# Reshaping a nanobody against a DUF3617 family protein

The surface this nanobody covers is built mainly of β-strands, with glycine-containing loops alongside. It belongs to a DUF3617 family protein from Alphaproteobacteria, and it mixes exposed aromatic rings and isoleucines with polar and charged side chains, notably arginines.

Target sequence: MFGQLRPGTWGIRERGEDRARRVCLRSERDLVQLRHRGQSCRRIVIEDNASAATIQYSCGGSGYGRTSIRRESPDLVQLRTDGFDGGAPFSFEAEGRRVGDCR

Starting nanobody: QVQLQESGGGLVQAGGSLRLSCAASGRTDSMDFMGWFRQAPGKEREFVTAILFIGGITNYADSVKGRFTISRDNAKNTAYLQMNSLKPEDTAVYYCAGNDSPPGLSKPMKIYWGQGTQVTVSS

Here is the predicted structure of the unmutated complex.
Amino acid sequence: MFGQLRPGTWGIRERGEDRARRVCLRSERDLVQLRHRGQSCRRIVIEDNASAATIQYSCGGSGYGRTSIRRESPDLVQLRTDGFDGGAPFSFEAEGRRVGDCR
Amino acid sequence: QVQLQESGGGLVQAGGSLRLSCAASGRTDSMDFMGWFRQAPGKEREFVTAILFIGGITNYADSVKGRFTISRDNAKNTAYLQMNSLKPEDTAVYYCAGNDSPPGLSKPMKIYWGQGTQVTVSS
């Protein structure tokens, strides 16, 4: 699935939010670890095919997450991520859309 | 649809040990983690530890690393928390947590909580 996405800068908009956060898509973890960005976490692939992926990850005492991603095009994904950031649960849907180059 | 039952709490002197159990029943086939949270009086609930079923990956809050160990008996759908070298600061109600994680994007992960078991560590 992730090899089917165009590299570049992606805008990530959580459902119900007005602002999108920009992310340079360098590797799959840039879309998977939205609440644990920049952390080196252990990952387990639950599902990964041409159009969808589900990844579970654990960041030690910082918590864990599970992210499901469906690819709608090389520039567009829908995702859902659930888990814990420390003791704080998170659960949200988001849309990712490629908006340009990483420069 | 998932029920969690804690047991094993009680009163123990500082430096002692306790073992908590959490038995899961009901529709457990979509569970992919079990864990423990705790809440002391007047404080927010905090994460203690969890085990992810796939891969057996464990994580721990810094305050309990090296003293607490989580394990799971897959056949019994039961998680265990071994608590060693207990401190008065560990005094809290301990809640078991688990999930229902249906695949795909259409359904959110649902968190289930046990009723809690009191752990009291006296000095």

Residues are numbered sequentially along each chain, not by an antibody scheme. Every structure and outcome here is a computed prediction, and none comes from an experiment.

In the starting model, the binder's CDR2 loop lies over target Arg42, Ile44, Ile46, Gln56, Gly60 and Tyr64. CDR1 meets target Tyr64 and Phe84, and framework Phe37 also rests on Phe84. CDR3 spreads across the strands from target Arg66 to Phe84.

All swaps are in the binder. Each variant is made from and compared with the template, the best design so far, which is initially the starting nanobody.

## 1. Phe33→Tyr and Pro108→Asp

With Phe33→Tyr and Pro108→Asp, the variant ranks lower. In the template, Phe33 lies against target Tyr64 and Phe84, while Pro108 grazes target Arg80 and Ser91. The variant has no reliable bound arrangement, so its contacts are unknown. Added polarity at either site may be responsible.

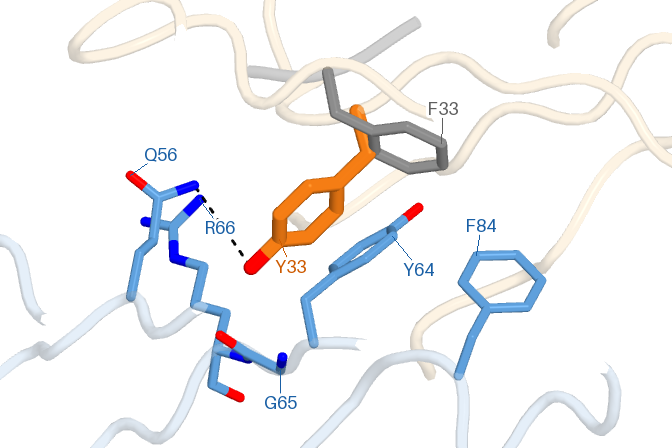
Phe33→Tyr, with the old side chain gray, the new one orange, and target residues including Tyr64 and Phe84 blue. In every panel, a dashed line is a polar contact in that particular model; the text goes by what most predictions agree on, which may be fewer bonds.

## 2. Ile57→Leu, Thr58→Lys and Pro102→Leu

Combining Ile57→Leu, Thr58→Lys and Pro102→Leu leaves predicted binding essentially unchanged. Leu57 keeps isoleucine's contacts with target Arg42 and Ile44, as suits a similar hydrocarbon side chain, and reaches target Ser58. Position 58 of the binder still has no lasting contact, and Leu102 only brushes target Arg66. The template stays.

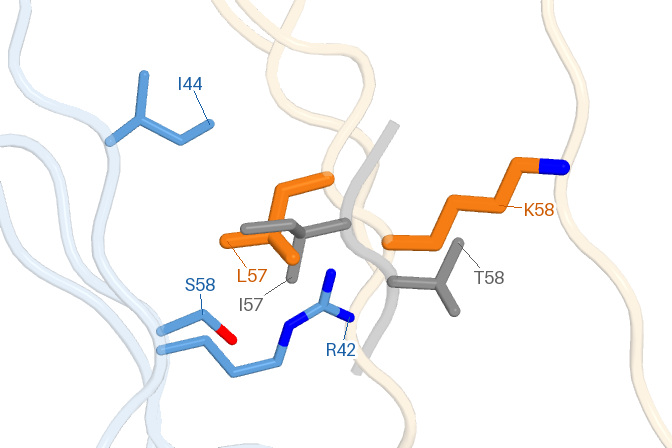
Ile57→Leu and Thr58→Lys with target Arg42, Ile44 and Ser58.

## 3. Ser101→Phe

Ser101→Phe improves predicted binding, and this variant becomes the template. Serine contacts target Arg66, whereas the phenyl ring covers both Arg66 and Asp82. Further along CDR3, the backbones of Lys107 and Met109 gain hydrogen bonds to target Arg80 and Asp82, respectively. Met109 also meets target Gly83, although Leu105 loses target Gln78. A flat ring offers an arginine a broad surface, and here it plausibly helps seat the whole loop.

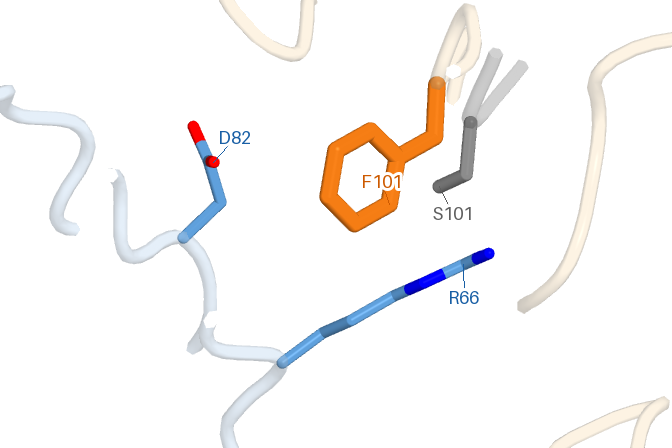
Ser101→Phe beside target Arg66 and Asp82.

## 4. Asn59→Arg and Leu105→Phe

The modelled interaction gets weaker with Asn59→Arg and Leu105→Phe. The template's Asn59 hydrogen-bonds to target Ser58 and sits against Gly60, while its Leu105 nestles among target Ser68, Arg70, Leu79 and Arg80. Both replacements are larger and may crowd these sites, but the variant cannot be placed with confidence.

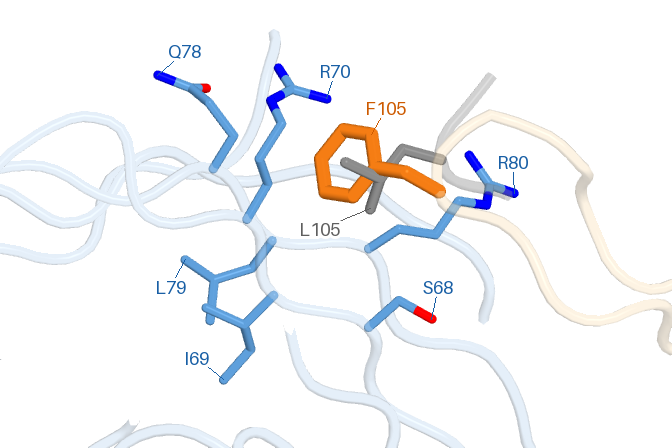
Leu105→Phe among target Ser68, Arg70, Leu79 and Arg80.

## 5. Phe33→Met and Pro108→Phe

A variant carrying Phe33→Met and Pro108→Phe is less likely to bind, by the model. It gives up the aromatic ring facing target Tyr64 and Phe84, along with the compact proline that now rests on target Arg80. No dependable complex emerges, and either loss could account for the result.

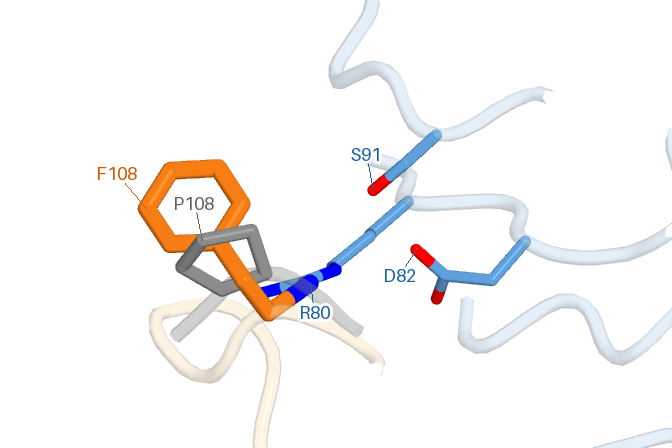
Pro108→Phe near target Arg80, Asp82 and Ser91.

## 6. Asp32→Val, Leu52→Ile and Leu105→Ala

Together, Asp32→Val, Leu52→Ile and Leu105→Ala reduce predicted binding. Valine cannot reproduce Asp32's salt bridge to target Arg66, and alanine probably leaves much of Leu105's niche empty. Isoleucine reshapes the side chain facing target Gln56 and Tyr64. The new geometry is uncertain, and the effects cannot be separated.

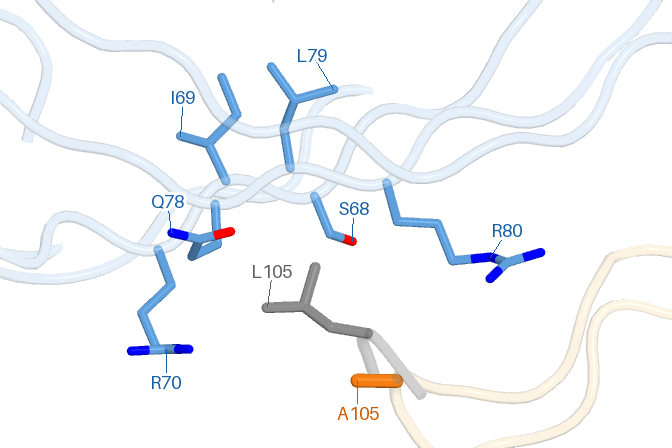
Leu105→Ala with target Ser68, Arg70, Leu79 and Arg80.

## 7. Gly55→Ile, Leu105→Tyr and Met109→Lys

The variant with Gly55→Ile, Leu105→Tyr and Met109→Lys ranks far lower, and its placement is unresolved. In the template, Gly55 skims target Ile44, Leu105 occupies its niche, and Met109 lies over target Asp82 and Gly83. Tyrosine may be too bulky, and lysine's charge may be costly to bury even near an aspartate.

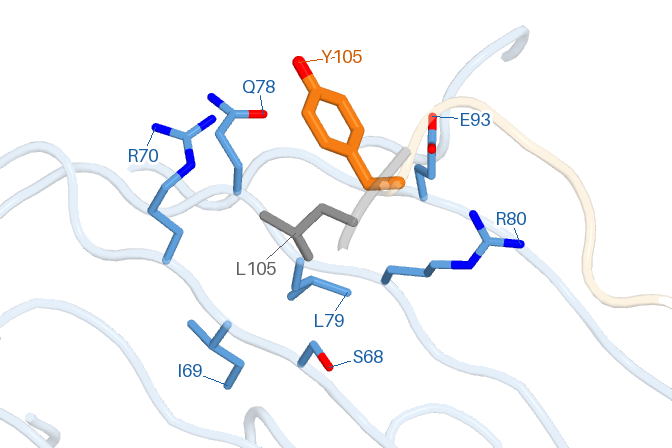
Leu105→Tyr with target Ser68, Arg70, Arg80 and Glu93.

## 8. Phe33→Trp and Ile111→Val

Pairing Phe33→Trp with Ile111→Val weakens the modelled interaction and gives no trustworthy structure. Both original residues touch target Phe84, so enlarging one and shortening the other may spoil the fit around that ring. Tyrosine, methionine and tryptophan at binder position 33 have all appeared in lower-ranked variants, though always with another swap.

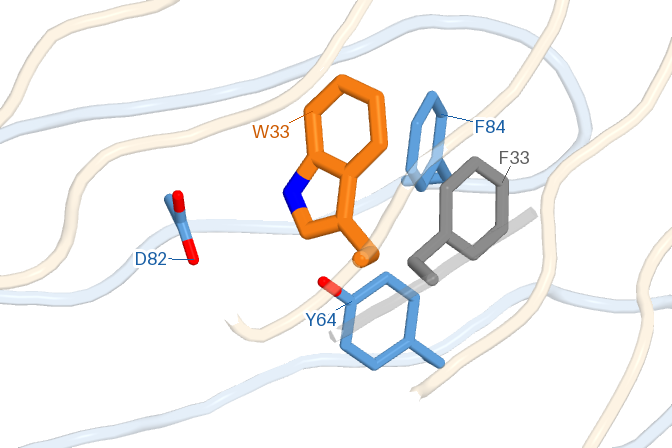
Phe33→Trp beside target Tyr64, Asp82 and Phe84.

## 9. Asn59→His

On its own, Asn59→His reduces predicted binding. Asparagine's small amide bonds to target Ser58 while fitting against target Gly60. Histidine can also form hydrogen bonds, but its ring probably needs more room or a different angle. The model offers no firm arrangement in which to check this.

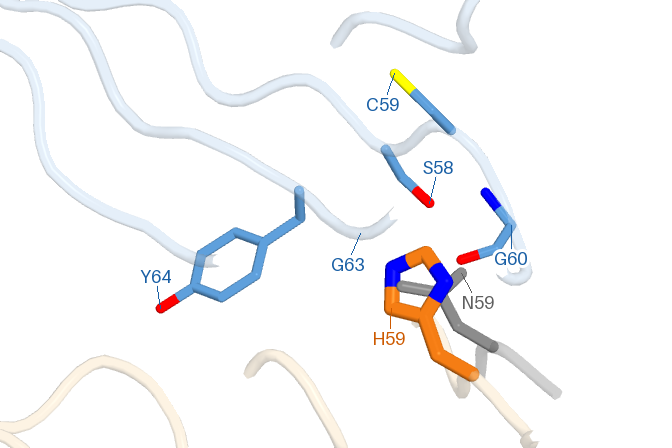
Asn59→His near target Ser58, Gly60 and Tyr64.

## 10. Met31→Leu, Gly55→Asp and Asp100→Glu

With Met31→Leu, Gly55→Asp and Asp100→Glu, the modelled interaction gets much stronger, and all three enter the template. Asp55 rests against target Ile44, which glycine hardly reaches. Binder positions 31 and 100 have no persistent contact before or after.

Elsewhere, Asn59 gains a hydrogen bond to the backbone of target Gly60. Target Tyr64 gains a hydrogen bond with binder Asn99 and contact with Phe101, while binder Phe33 leaves target Phe84. The loops appear to settle differently, but no single swap can be credited.

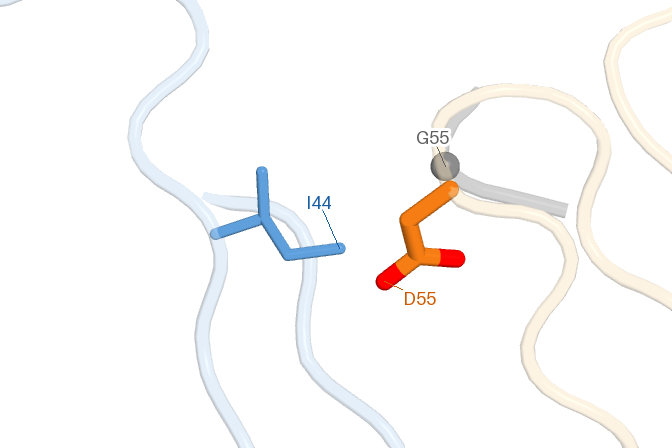
Gly55→Asp beside target Ile44.

## 11. Ser106→Glu

Ser106→Glu ranks about level with the template and is not kept. Either side chain only grazes target Arg80 and Glu93, which suggests a peripheral position. Binder Asn59 loses its hydrogen bonds to target Ser58 and Gly60 without evident cost, so the earlier histidine result may reflect size more than bonding.

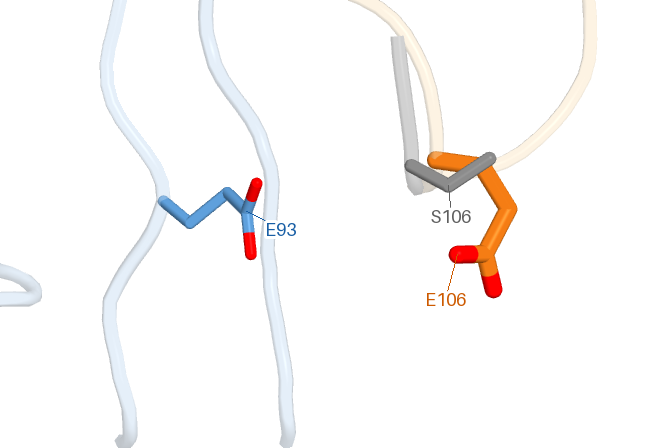
Ser106→Glu near target Glu93.

## 12. Leu52→Ile and Phe101→Tyr

Leu52→Ile with Phe101→Tyr makes binding less likely, by the model. Both positions lose contact with target Tyr64, and Ile52 merely brushes target Gln56 and Ser58. Tyr101 stays on target Arg66 and Asp82 and adds a hydrogen bond to the latter's backbone, while Met109 slips off target Phe84. The new bond apparently does not repay the lost packing.

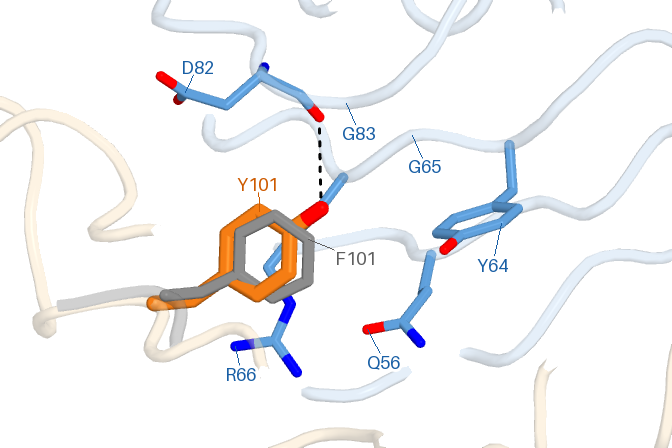
Phe101→Tyr with target Tyr64, Arg66 and Asp82.

## 13. Asp55→Val

After Asp55→Val, predicted binding is about the same, and the template keeps aspartate. Both residues lie against target Ile44, suggesting that charge is not essential here. Binder Ile57 replaces Ile54 on target Ile44, and framework Arg45 bonds to the backbone of target Gly87. These gains may offset the loss of Asn59's bond to target Gly60 and Phe101's contact with target Tyr64.

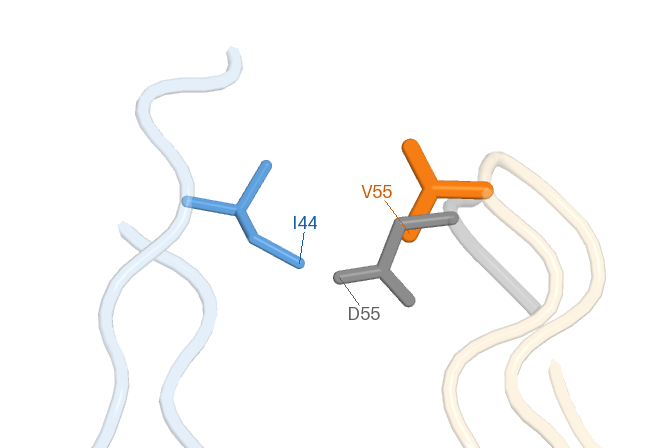
Asp55→Val beside target Ile44.

## 14. Leu52→Ile and Pro102→Gly

The combination of Leu52→Ile and Pro102→Gly ranks higher and becomes the template. This time Ile52 retains the contact with target Tyr64, while neither residue at 102 steadily engages the target. Asn59 loses its bond to target Gly60, Leu105 its packing against target Arg80, and Met109 its contact with target Phe84.

These contacts do not explain the gain. Glycine might let CDR3 relax, but neither swap is tested alone, and Ile52 has also appeared in lower-ranked variants.

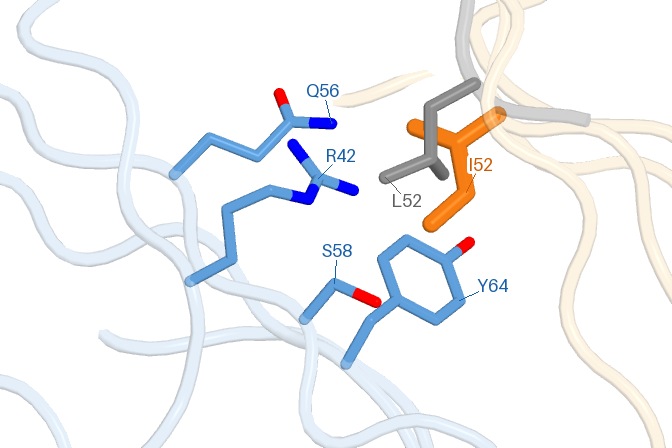
Leu52→Ile with target Arg42, Gln56, Ser58 and Tyr64.

## 15. Met109→Trp

Met109→Trp sharply reduces predicted binding, leaving no convincing complex. Methionine's flexible chain lies over target Asp82 and Gly83 while its backbone bonds to Asp82. A large, rigid indole probably cannot fit so near the strand without displacing that backbone.

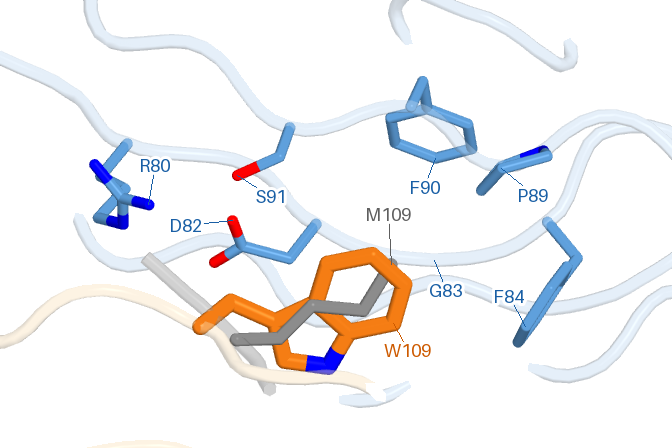
Met109→Trp among target Asp82, Gly83, Phe84 and Pro89.

## 16. Asp55→Ile and Asn99→Trp

The modelled interaction is much weaker with Asp55→Ile and Asn99→Trp. Ile55 still touches target Ile44 but lacks the salt bridge to target Arg42 that Asp55 makes in this template. Trp99 trades a hydrogen bond to target Tyr64 for contact with target Phe84.

Although Ile57 gains target Ile44, binder Phe47, Ile52 and Ile54 lose target Gly86, Tyr64 and Ile44, respectively. Since valine is tolerated at 55 in the previous template, tryptophan's bulk is the likelier cause.

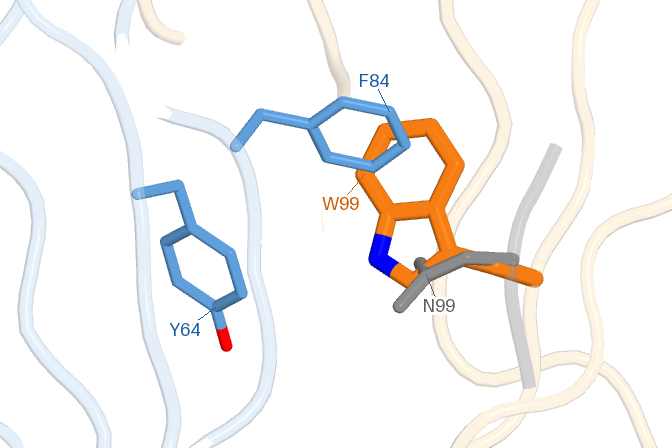
Asn99→Trp with target Tyr64 and Phe84.

## 17. Ile54→Leu and Phe101→Arg

Ile54→Leu plus Phe101→Arg is far less likely to bind, by the model, and cannot be positioned reliably. The template's Ile54 covers target Ile44 and Ile46, and its Phe101 spans target Tyr64, Arg66 and Asp82. Arginine removes the ring and may be repelled by target Arg66, though altered branching at 54 could contribute.

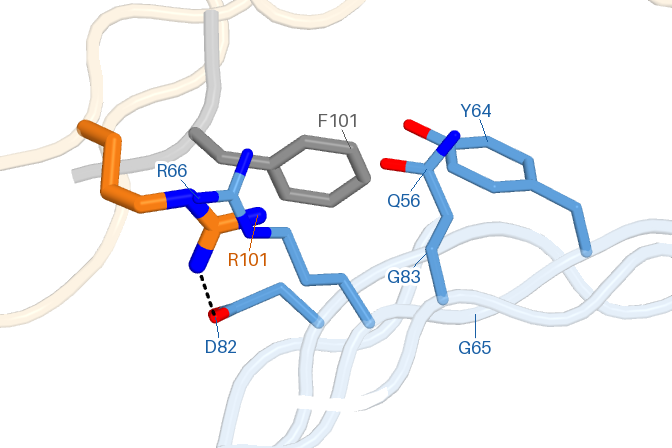
Phe101→Arg near target Tyr64, Arg66 and Asp82.

## 18. Phe101→Leu and Pro108→Leu

Predicted binding falls steeply with Phe101→Leu and Pro108→Leu, and the new contacts are uncertain. Leucine keeps both sites hydrophobic, but supplies neither the flat face against target Tyr64 and Arg66 nor the constrained backbone beside target Arg80. Shape seems to matter at one or both positions.

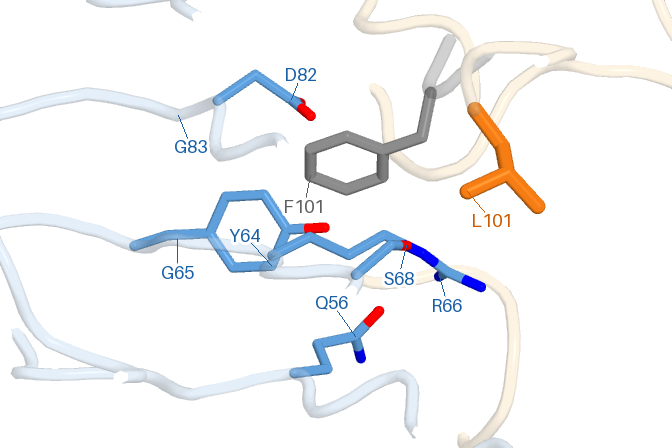
Phe101→Leu with target Tyr64, Arg66 and Asp82.

## 19. Pro108→Val

The single swap Pro108→Val ranks far lower. Valine contacts target Arg80 just as proline does. The backbone hydrogen bond to that arginine moves from binder Leu105 to Lys107, and Leu105 regains its packing there. Such modest changes do not explain so large a drop; proline may be holding CDR3 in a favorable shape.

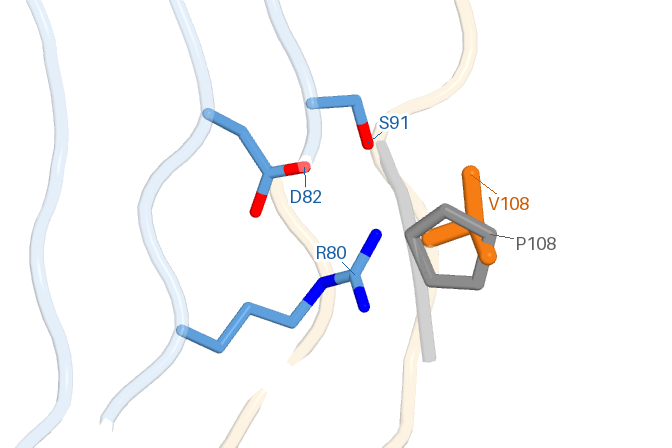
Pro108→Val beside target Arg80, Asp82 and Ser91.

## The resulting design

Variant 14 is the best overall and ranks far higher than the starting nanobody. It carries Met31→Leu, Leu52→Ile, Gly55→Asp, Asp100→Glu, Ser101→Phe and Pro102→Gly, and its interface is predicted with confidence.

Final sequence: QVQLQESGGGLVQAGGSLRLSCAASGRTDSLDFMGWFRQAPGKEREFVTAIIFIDGITNYADSVKGRFTISRDNAKNTAYLQMNSLKPEDTAVYYCAGNEFGPGLSKPMKIYWGQGTQVTVSS

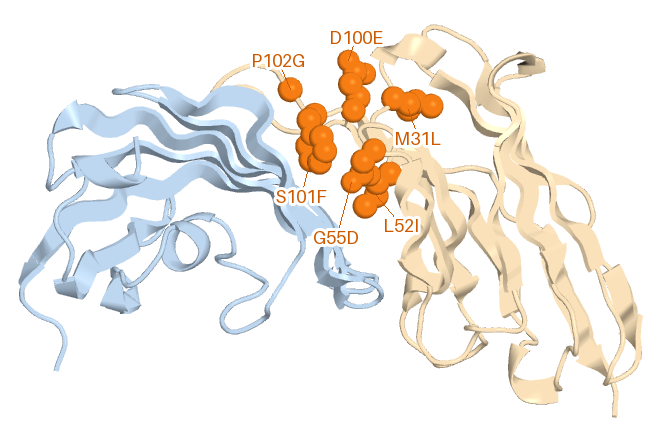
The final complex, with the target pale blue, the binder pale orange, and side chains that differ from the start as orange spheres.

## What this target wants from a binder

The predictions favor phenylalanine at binder position 101, spanning target Tyr64, Arg66 and Asp82. This is the only gain traced to a single swap. Around it, binder Phe33 and Ile52 rest on target Tyr64, Asn99 hydrogen-bonds to that tyrosine, and Asp32 pairs with target Arg66.

They also favor a closely fitted CDR3, with leucine at 105 between target Ser68, Arg70, Gln78 and Leu79, proline at 108 on target Arg80, and slender methionine at 109 over target Asp82 and Gly83. Backbone hydrogen bonds tie this stretch to the target. Binder Phe37, Ile111 and Trp113 supply hydrophobic cover for target Phe84.

In CDR2, the favored design places aliphatic residues at 54 and 57 over target Ile44, Ile46 and Arg42, and a small amide at 59. Aspartate and valine serve about equally at 55, and swaps at 57, 58 and 106 have little net effect.

The clearest choices to avoid are tryptophan at 109, valine at 108 and histidine at 59, each of which reduces predicted binding by itself. Replacing Phe33, Asn99, Phe101 or Leu105 also looks unfavorable, although that evidence comes only from combined swaps.